The site on this target, a carboxymuconolactone decarboxylase family protein from Bacilli, mixes greasy and charged surface. Its helices expose leucine, isoleucine, valine and phenylalanine side chains, with glutamates, lysines and loops close by. A binder has to cover the nonpolar part while leaving the neighbouring polar groups either paired or in water.

The target's sequence is: MTLLEYSNIGNTPFEKLLGHNKNLLKYWNNLSDFLSSDGAISKELKEELRRLLAQQNGCQYCKAKGNPTNKFLNEKSLLCIGFVEVYLKSKQNIPESSISLLKETMTDEEIIELITFVLFTTAQQHLGAILRLSE

The starting design is a minibinder of 94 residues: MKVKTVPLGKKGPPLVVEIFYDDDGEIKYFIVKKRFKTKEEAEKKKKKLLSSDFDFADPISDDYIHIYQEGDYWYIDVEVPSVADVFLVAAILR

Structure prediction before any mutation:
């Protein structure tokens, strides 16, 4: 049972919670759609990262959408998955050497997209956890 | 057991990750490998691994670090249980 009632605005349970503020939902969805699409990091890799984050960020709704697969580990996916797993342990206290490692293979554009996706997805999952969103 | 080899990085001698899978296709462990021209370089990196304050999933100990010579090069192999530890070890070995 969620801690807030659902609004009548939005297509998913999560969106209906945000839909109490139409403008908040609009701007949230614009950024969410951009970050979740194919970009410097593929949509498929982003979904794997989302699943990894959902295991630890306390949102049962988010976790129920799927488990990490670990199906395709290549250079980029190892770096991105490794970053997420380190982030889950250290949060904002990520060592400088971790960013230096990413820079040896990834552009600044890719790195900022990765970090922003991770933080934004974490915010989504924490909001779901705070309001006890469940399947 | 199946093994997949993944090179990491574009600069200098490549760092290599070997991924070990069980018969069911689940990952069992990783070996992070890098070569050096001298034993002293490899030992310096081992010292950094053992003195690191990173939050490894399992503590890094001497038993999981192997330094050996093959041909004209010295190799370090570091066995770790998780992708997080692969990432942290790779960050130090570079």

All the structures and effects on binding described here come from a prediction model, and none from a laboratory test.

At the start, the binder's second helix lays Val83, Phe87, Leu88, Ala90 and Ala91 against the target, with Phe87 among the target's Leu79, Gly82, Phe83, Val86, Ser98, Leu101 and Leu102. The binder's first two strands and the loop between them cover the target's Leu73 to Leu79. Each trial is made on the best design so far and compared with it.

Trial 1 is F56Y, and computed binding stays about level. The binder's Phe56, in a loop, only grazes the target's Lys89. Tyrosine rests against the target's Val86, Lys89 and Ser90, but the binder's Phe54 loses its contact with the target's Pro95. The gain and loss may cancel, and the swap is not kept.

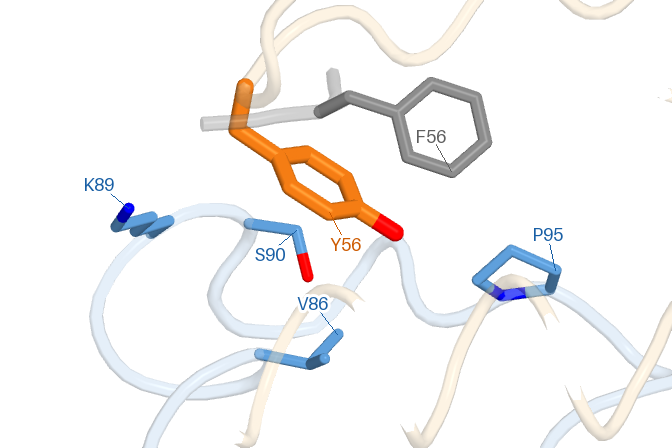
F56Y near the target's Val86, Lys89, Ser90 and Pro95, with the old binder laid onto the new pose, the old side chain gray, the new one orange and target residues blue. In every panel, a dashed line is a polar contact in that particular model; the description keeps to bonds found in a majority of the models.

Trial 2, A57S, comes out about even in the prediction. The binder's Ala57 hardly reaches the target's Lys89, whereas serine hydrogen-bonds to it, as does the backbone of the binder's Asp55. Such bonds probably earn little on a lysine that water can satisfy just as well. Alanine stays.

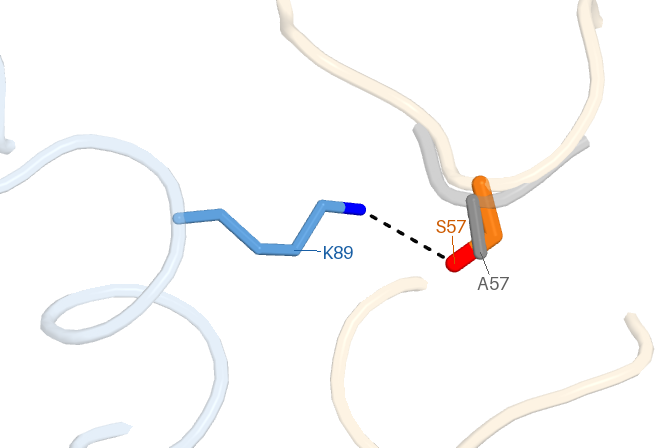
A57S beside the target's Lys89.

With R94I in trial 3, computed binding goes up. Arg94, at the binder's C-terminus, lies against the target's Leu101 and Glu104 and forms a salt bridge with the glutamate. Isoleucine gives up the bridge, still touches both residues and adds the target's Ser100, while the binder's Asp55 settles against the target's Lys89. A compact nonpolar side chain beside Leu101 seems worth more than a flexible ion pair. R94I is carried forward.

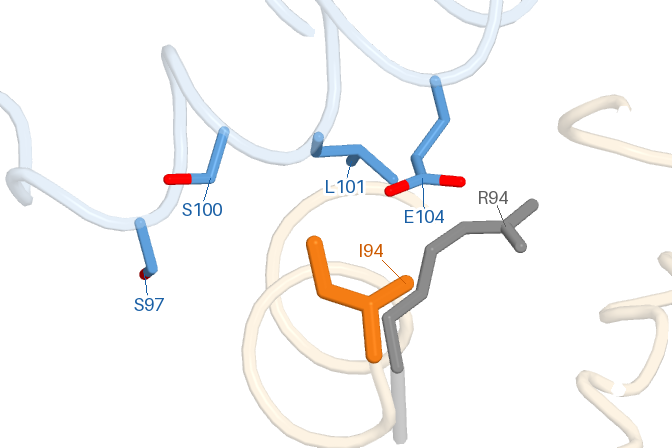
R94I with the target's Ser97, Ser100, Leu101 and Glu104.

Trial 4 makes the swap V17R, and computed binding drops sharply. Valine, on the binder's second strand, sits against the target's Leu78. Arginine touches the same leucine, and elsewhere a salt bridge between the binder's Asp55 and the target's Lys89 disappears. These contacts hardly account for so large a fall, but a likely cost is holding a bulky, charged group against a nonpolar surface. Valine stays.

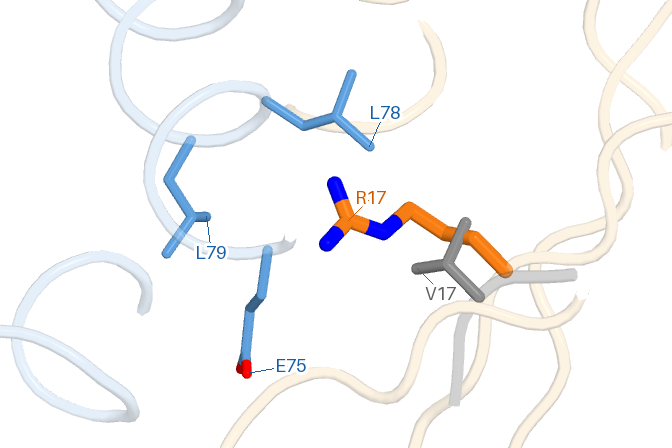
V17R with the target's Glu75, Leu78 and Leu79.

In trial 5, V6L leaves computed binding much as it was. Val6, on the binder's first strand, meets the target's Asn74 and Glu75, and leucine keeps only Asn74. The binder's Tyr21 gains contact with the target's Asn70, while its Leu8 leaves the target's Leu79. The larger side chain appears to shuffle contacts for no net benefit, and it is dropped.

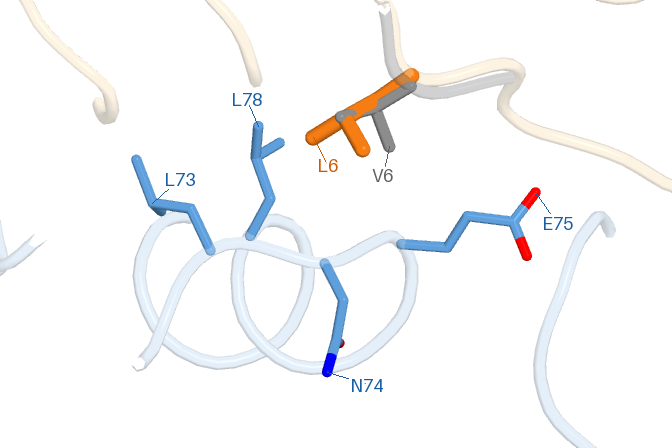
V6L with the target's Leu73, Asn74, Glu75 and Leu78.

Trial 6 tries V6N at the same position and comes out far behind in the prediction. Asparagine loses valine's packing and merely brushes the target's Glu75. The backbone of the binder's Gly9 loses its hydrogen bonds to the target's Glu75 and Thr105, and the Asp55 contact with the target's Lys89 goes too. Since leucine is tolerated, this position probably needs a nonpolar side chain to seat the strand and the loop after it. Val6 remains.

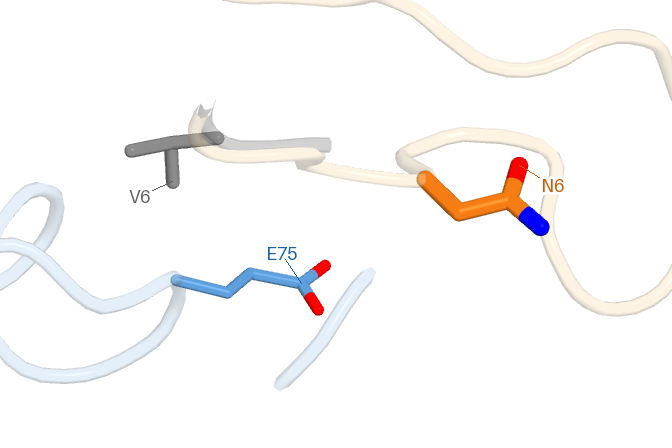
V6N near the target's Glu75, with the old binder laid onto the new pose.

For G9Y, in trial 7, computed binding goes down. Tyrosine leans on the target's Glu104 but forfeits glycine's backbone hydrogen bonds to the target's Glu75 and Thr105. The binder's Leu8 picks up a backbone bond to Thr105, yet its Lys10 loses one to Glu104, and its Ile94 no longer touches that glutamate. The ring seems to disturb the loop's hydrogen bonding more than its packing repays, so it is set aside.

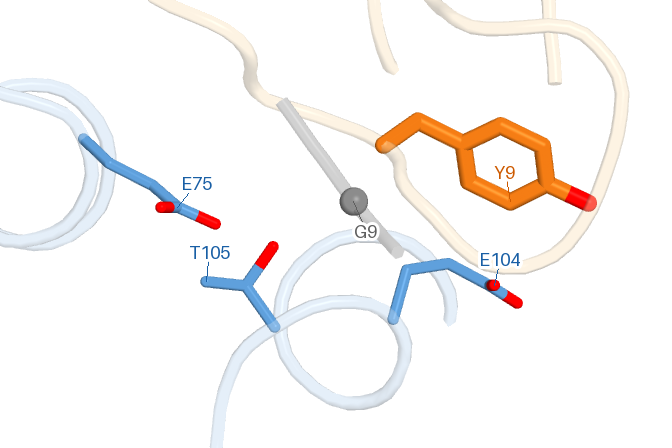
G9Y with the target's Glu75, Glu104 and Thr105.

Trial 8 combines F30R, L88H and I94A, and the design lands well behind in the prediction. The binder's position 30 has no steady target contact as either residue. His88 scarcely reaches the target's Val86, which Leu88 covers, and Ala94 loses isoleucine's hold on the target's Ser100, Leu101 and Glu104. The binder's Leu8 and Phe54 also lose contacts, though its Tyr21 gains the target's Leu73. Reduced nonpolar packing is a plausible cause, but the blame cannot be divided among the swaps. None is kept.

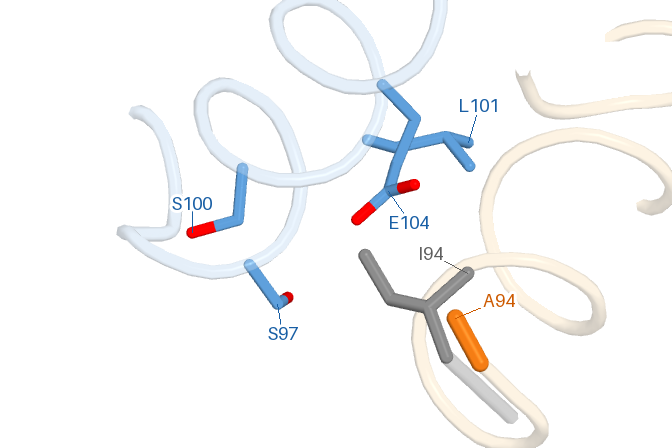
I94A with the target's Ser97, Ser100, Leu101 and Glu104.

Trial 9 brings in L8E, F56D and L88D together, and computed binding falls steeply. Beforehand, the binder's Leu8 lies on the target's Glu75 and Leu79, Phe56 skims the target's Lys89, and Leu88 covers its Val86. The variant cannot be placed on the target with confidence, so its contacts are unknown. Carboxylates are costly to bury, and one at position 8 could also repel Glu75, though no single swap is shown to be responsible. All are discarded.

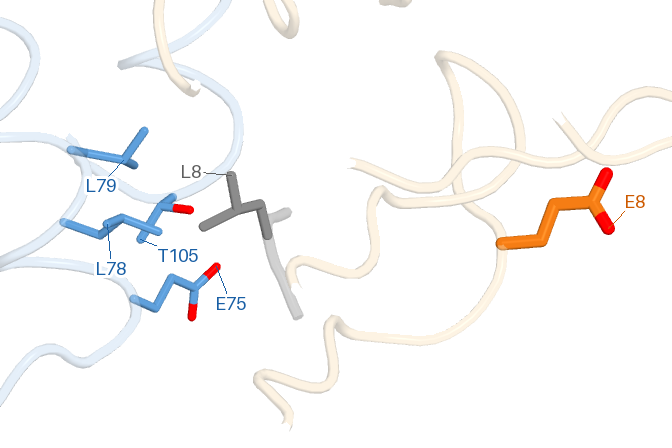
L8E laid onto the earlier design's pose, with the target's Glu75, Leu78, Leu79 and Thr105.

Trial 10, V83F, comes out ahead in the prediction. Val83, on the binder's second helix, touches the target's Leu78 and Ile81. Phenylalanine keeps both, extends to the target's Pro68, Leu73 and Glu85, and makes a backbone hydrogen bond to Glu85. The binder's Lys4 also bonds to the backbone of the target's Asn70. The ring apparently fills a largely nonpolar space that valine is too short to cover. V83F joins R94I in the best design so far.

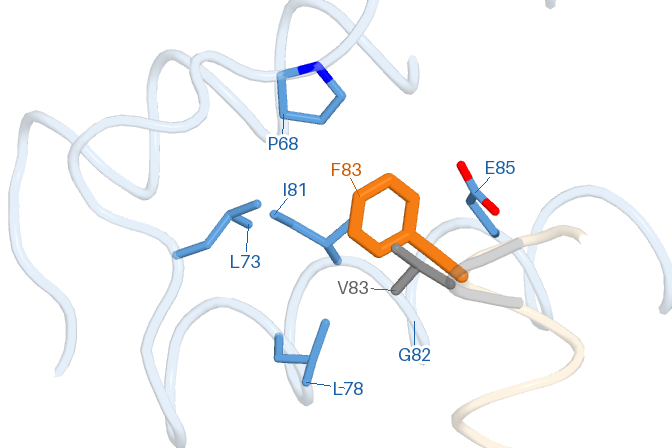
V83F with the target's Pro68, Leu73, Leu78, Ile81, Gly82 and Glu85.

Computed binding goes down with F87H in trial 11. Histidine retains most of the neighbours of the binder's Phe87 and hydrogen-bonds to the backbone of the target's Phe83 and Ser98, but it loses the target's Leu79. Some contacts form elsewhere, while others break, including the binder's Val17 on the target's Leu78 and its Phe54 on the target's Pro95. The new bonds probably fail to repay moving a polar ring out of water into such greasy surroundings. The swap is not adopted.

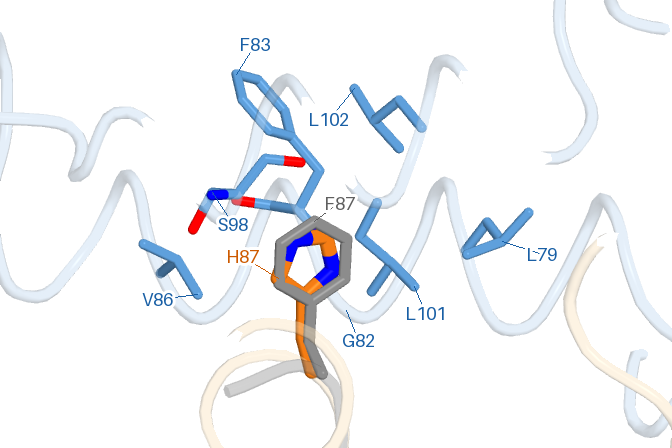
F87H with the target's Leu79, Gly82, Phe83, Val86, Ser98, Leu101 and Leu102.

Trial 12 joins K4L, G9K and F87L, and computed binding goes up. The binder's Leu4 trades lysine's hydrogen bonds to the backbone of the target's Asn70 and Leu73 for packing on its Asn74, Glu75 and Leu78. The binder's Lys2 takes over the bond to Leu73, and its Val6 shifts from Asn74 and Leu78 to Glu75 and Thr105.

At position 9, glycine's backbone bond to the target's Glu75 gives way to lysine's hydrogen bonds with the backbone of the target's Lys103, Glu104 and Met106, plus packing on Glu104. Carbonyls at the end of a helix are natural partners for a positive charge. The binder's Leu87 lets go of the target's Ser98 and Leu102 but keeps Leu79, Gly82, Phe83, Val86 and Leu101. The gain belongs to the swaps as a set, and all are carried forward.

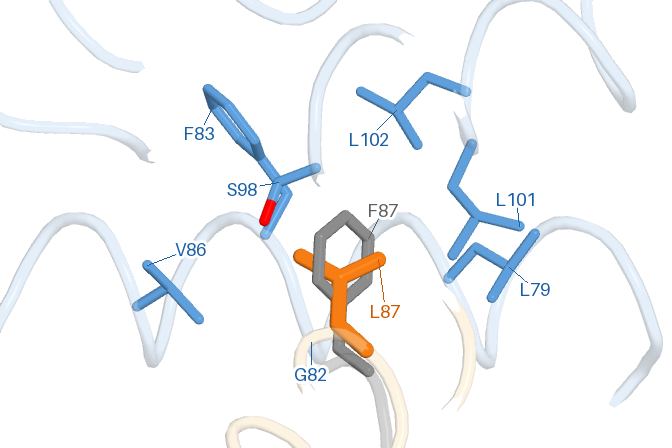
F87L with the target's Leu79, Gly82, Phe83, Val86, Ser98, Leu101 and Leu102.

P7K, in trial 13, makes little difference to computed binding. Proline and lysine alike only skirt the target's Glu104 and Thr105. Contact with Glu104 is gained at the binder's Lys10 and lost at its Lys11, and its Thr5 adds a backbone bond to the target's Glu75. The side chain at position 7 seems too peripheral to matter much, and proline stays.

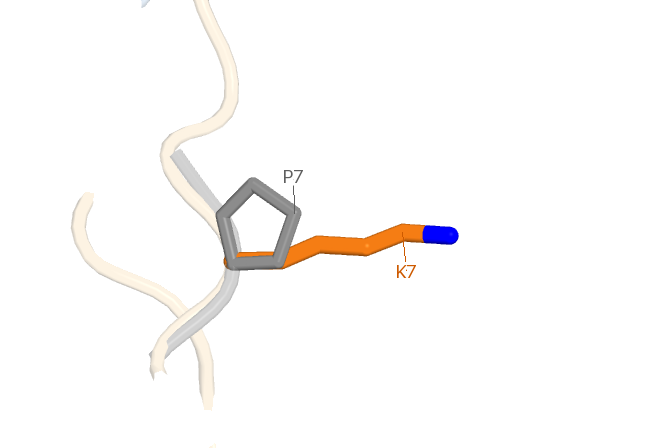
P7K, with no target residue close enough to be drawn.

Trial 14 is L4F, and the prediction is roughly a tie. Phenylalanine keeps leucine's contacts with the target's Asn74, Glu75 and Leu78 and adds Leu73. However, the binder's Lys2 and Ile19 both lose Leu73, and its Glu26 loses a hydrogen bond to the target's Asn67. The ring may simply take over surface that its neighbours already cover. Leu4 is retained.

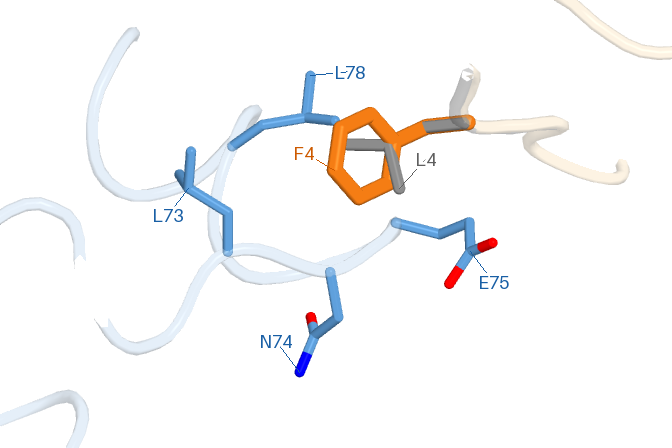
L4F with the target's Leu73, Asn74, Glu75 and Leu78.

In trial 15, F30I comes out behind in the prediction. Phe30, on the binder's third strand, makes only glancing contact with the target's Leu78, and isoleucine makes no steady contact. The binder's Thr5 gains a bond to the target's Glu75, but its Phe83 and Ala84 lose their backbone bonds to the target's Glu85, and its Glu26 loses Asn67. The effect is probably indirect, with the ring helping to position the binder's helix. Phe30 stays.

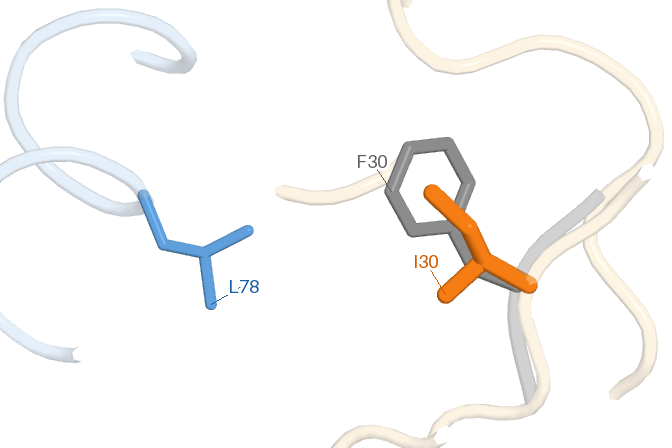
F30I near the target's Leu78.

Trial 16 makes the swap K9Q, and computed binding goes down a long way. Glutamine still rests on the target's Glu104 but makes none of lysine's hydrogen bonds to the target's Lys103, Glu104 and Met106. The binder's Lys2 loses the target's Leu73, and its Leu4 loses Asn74 and Glu75. New contacts, from the binder's Leu8 to the target's Leu79 and a salt bridge from its Lys10 to Glu75, do not compensate. Lysine's charge and reach seem to anchor this loop, which would also fit the earlier result with tyrosine. Lys9 is kept.

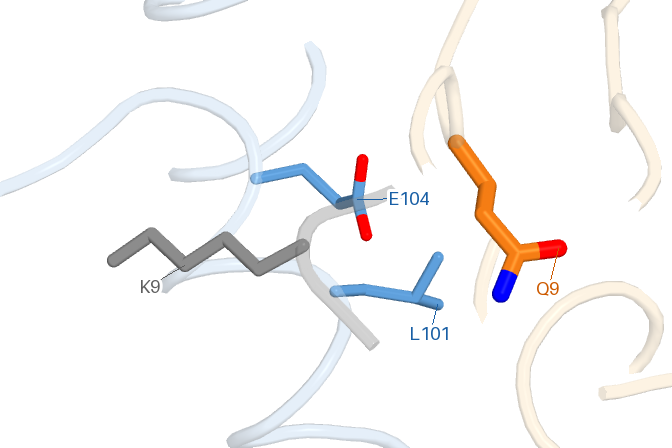
K9Q with the target's Leu101 and Glu104, the old binder laid onto the new pose.

With Y21R in trial 17, computed binding holds about steady. The binder's Tyr21 lies against the target's Asn70 and hydrogen-bonds to it, while arginine only brushes the target's Asn70 and Leu73. The binder's Glu26 loses the target's Asn67, and its Asp55 gains Lys89. These polar contacts at the edge appear to contribute little, and tyrosine stays.

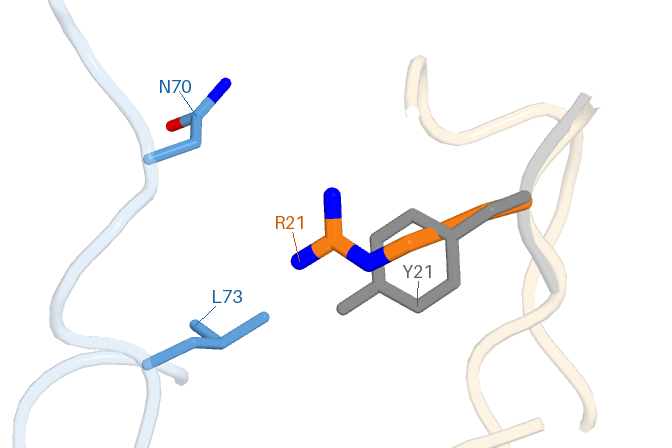
Y21R with the target's Asn70 and Leu73.

The best design overall is the one from trial 12, carrying K4L, G9K, V83F, F87L and R94I. It comes out far ahead of the start in the prediction, and its modelled interface is confident.

Its sequence is: MKVLTVPLKKKGPPLVVEIFYDDDGEIKYFIVKKRFKTKEEAEKKKKKLLSSDFDFADPISDDYIHIYQEGDYWYIDVEVPSFADVLLVAAILI

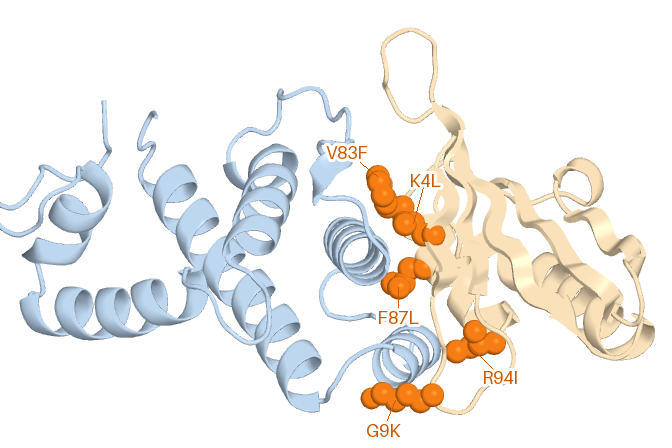
The final complex, with the target pale blue, the binder pale orange and the side chains that differ from the start as orange spheres.

The predictions favor a nonpolar core on the binder's second helix: a large ring at position 83 to span the target's Pro68, Leu73, Leu78 and Ile81, and a greasy side chain at 87 against its Leu79, Phe83, Val86 and Leu101. Just beyond the helix, they prefer isoleucine to arginine at 94, beside Leu101. Leu88 covers the target's Val86, though it is never varied alone. On the binder's strands, they favor leucine or phenylalanine at 4, valine or leucine at 6, valine at 17 and a supporting phenylalanine at 30. The polar anchor they favor most clearly is the binder's Lys9, bonded to the target's backbone from Lys103 to Met106.

They count against asparagine at the binder's position 6, arginine at 17, histidine at 87, tyrosine or glutamine at 9, and acids placed together at 8, 56 and 88. Single swaps at 7, 21, 56 and 57 barely move computed binding, so extra contacts around the rim look less useful than filling the nonpolar surface and keeping the loop anchored.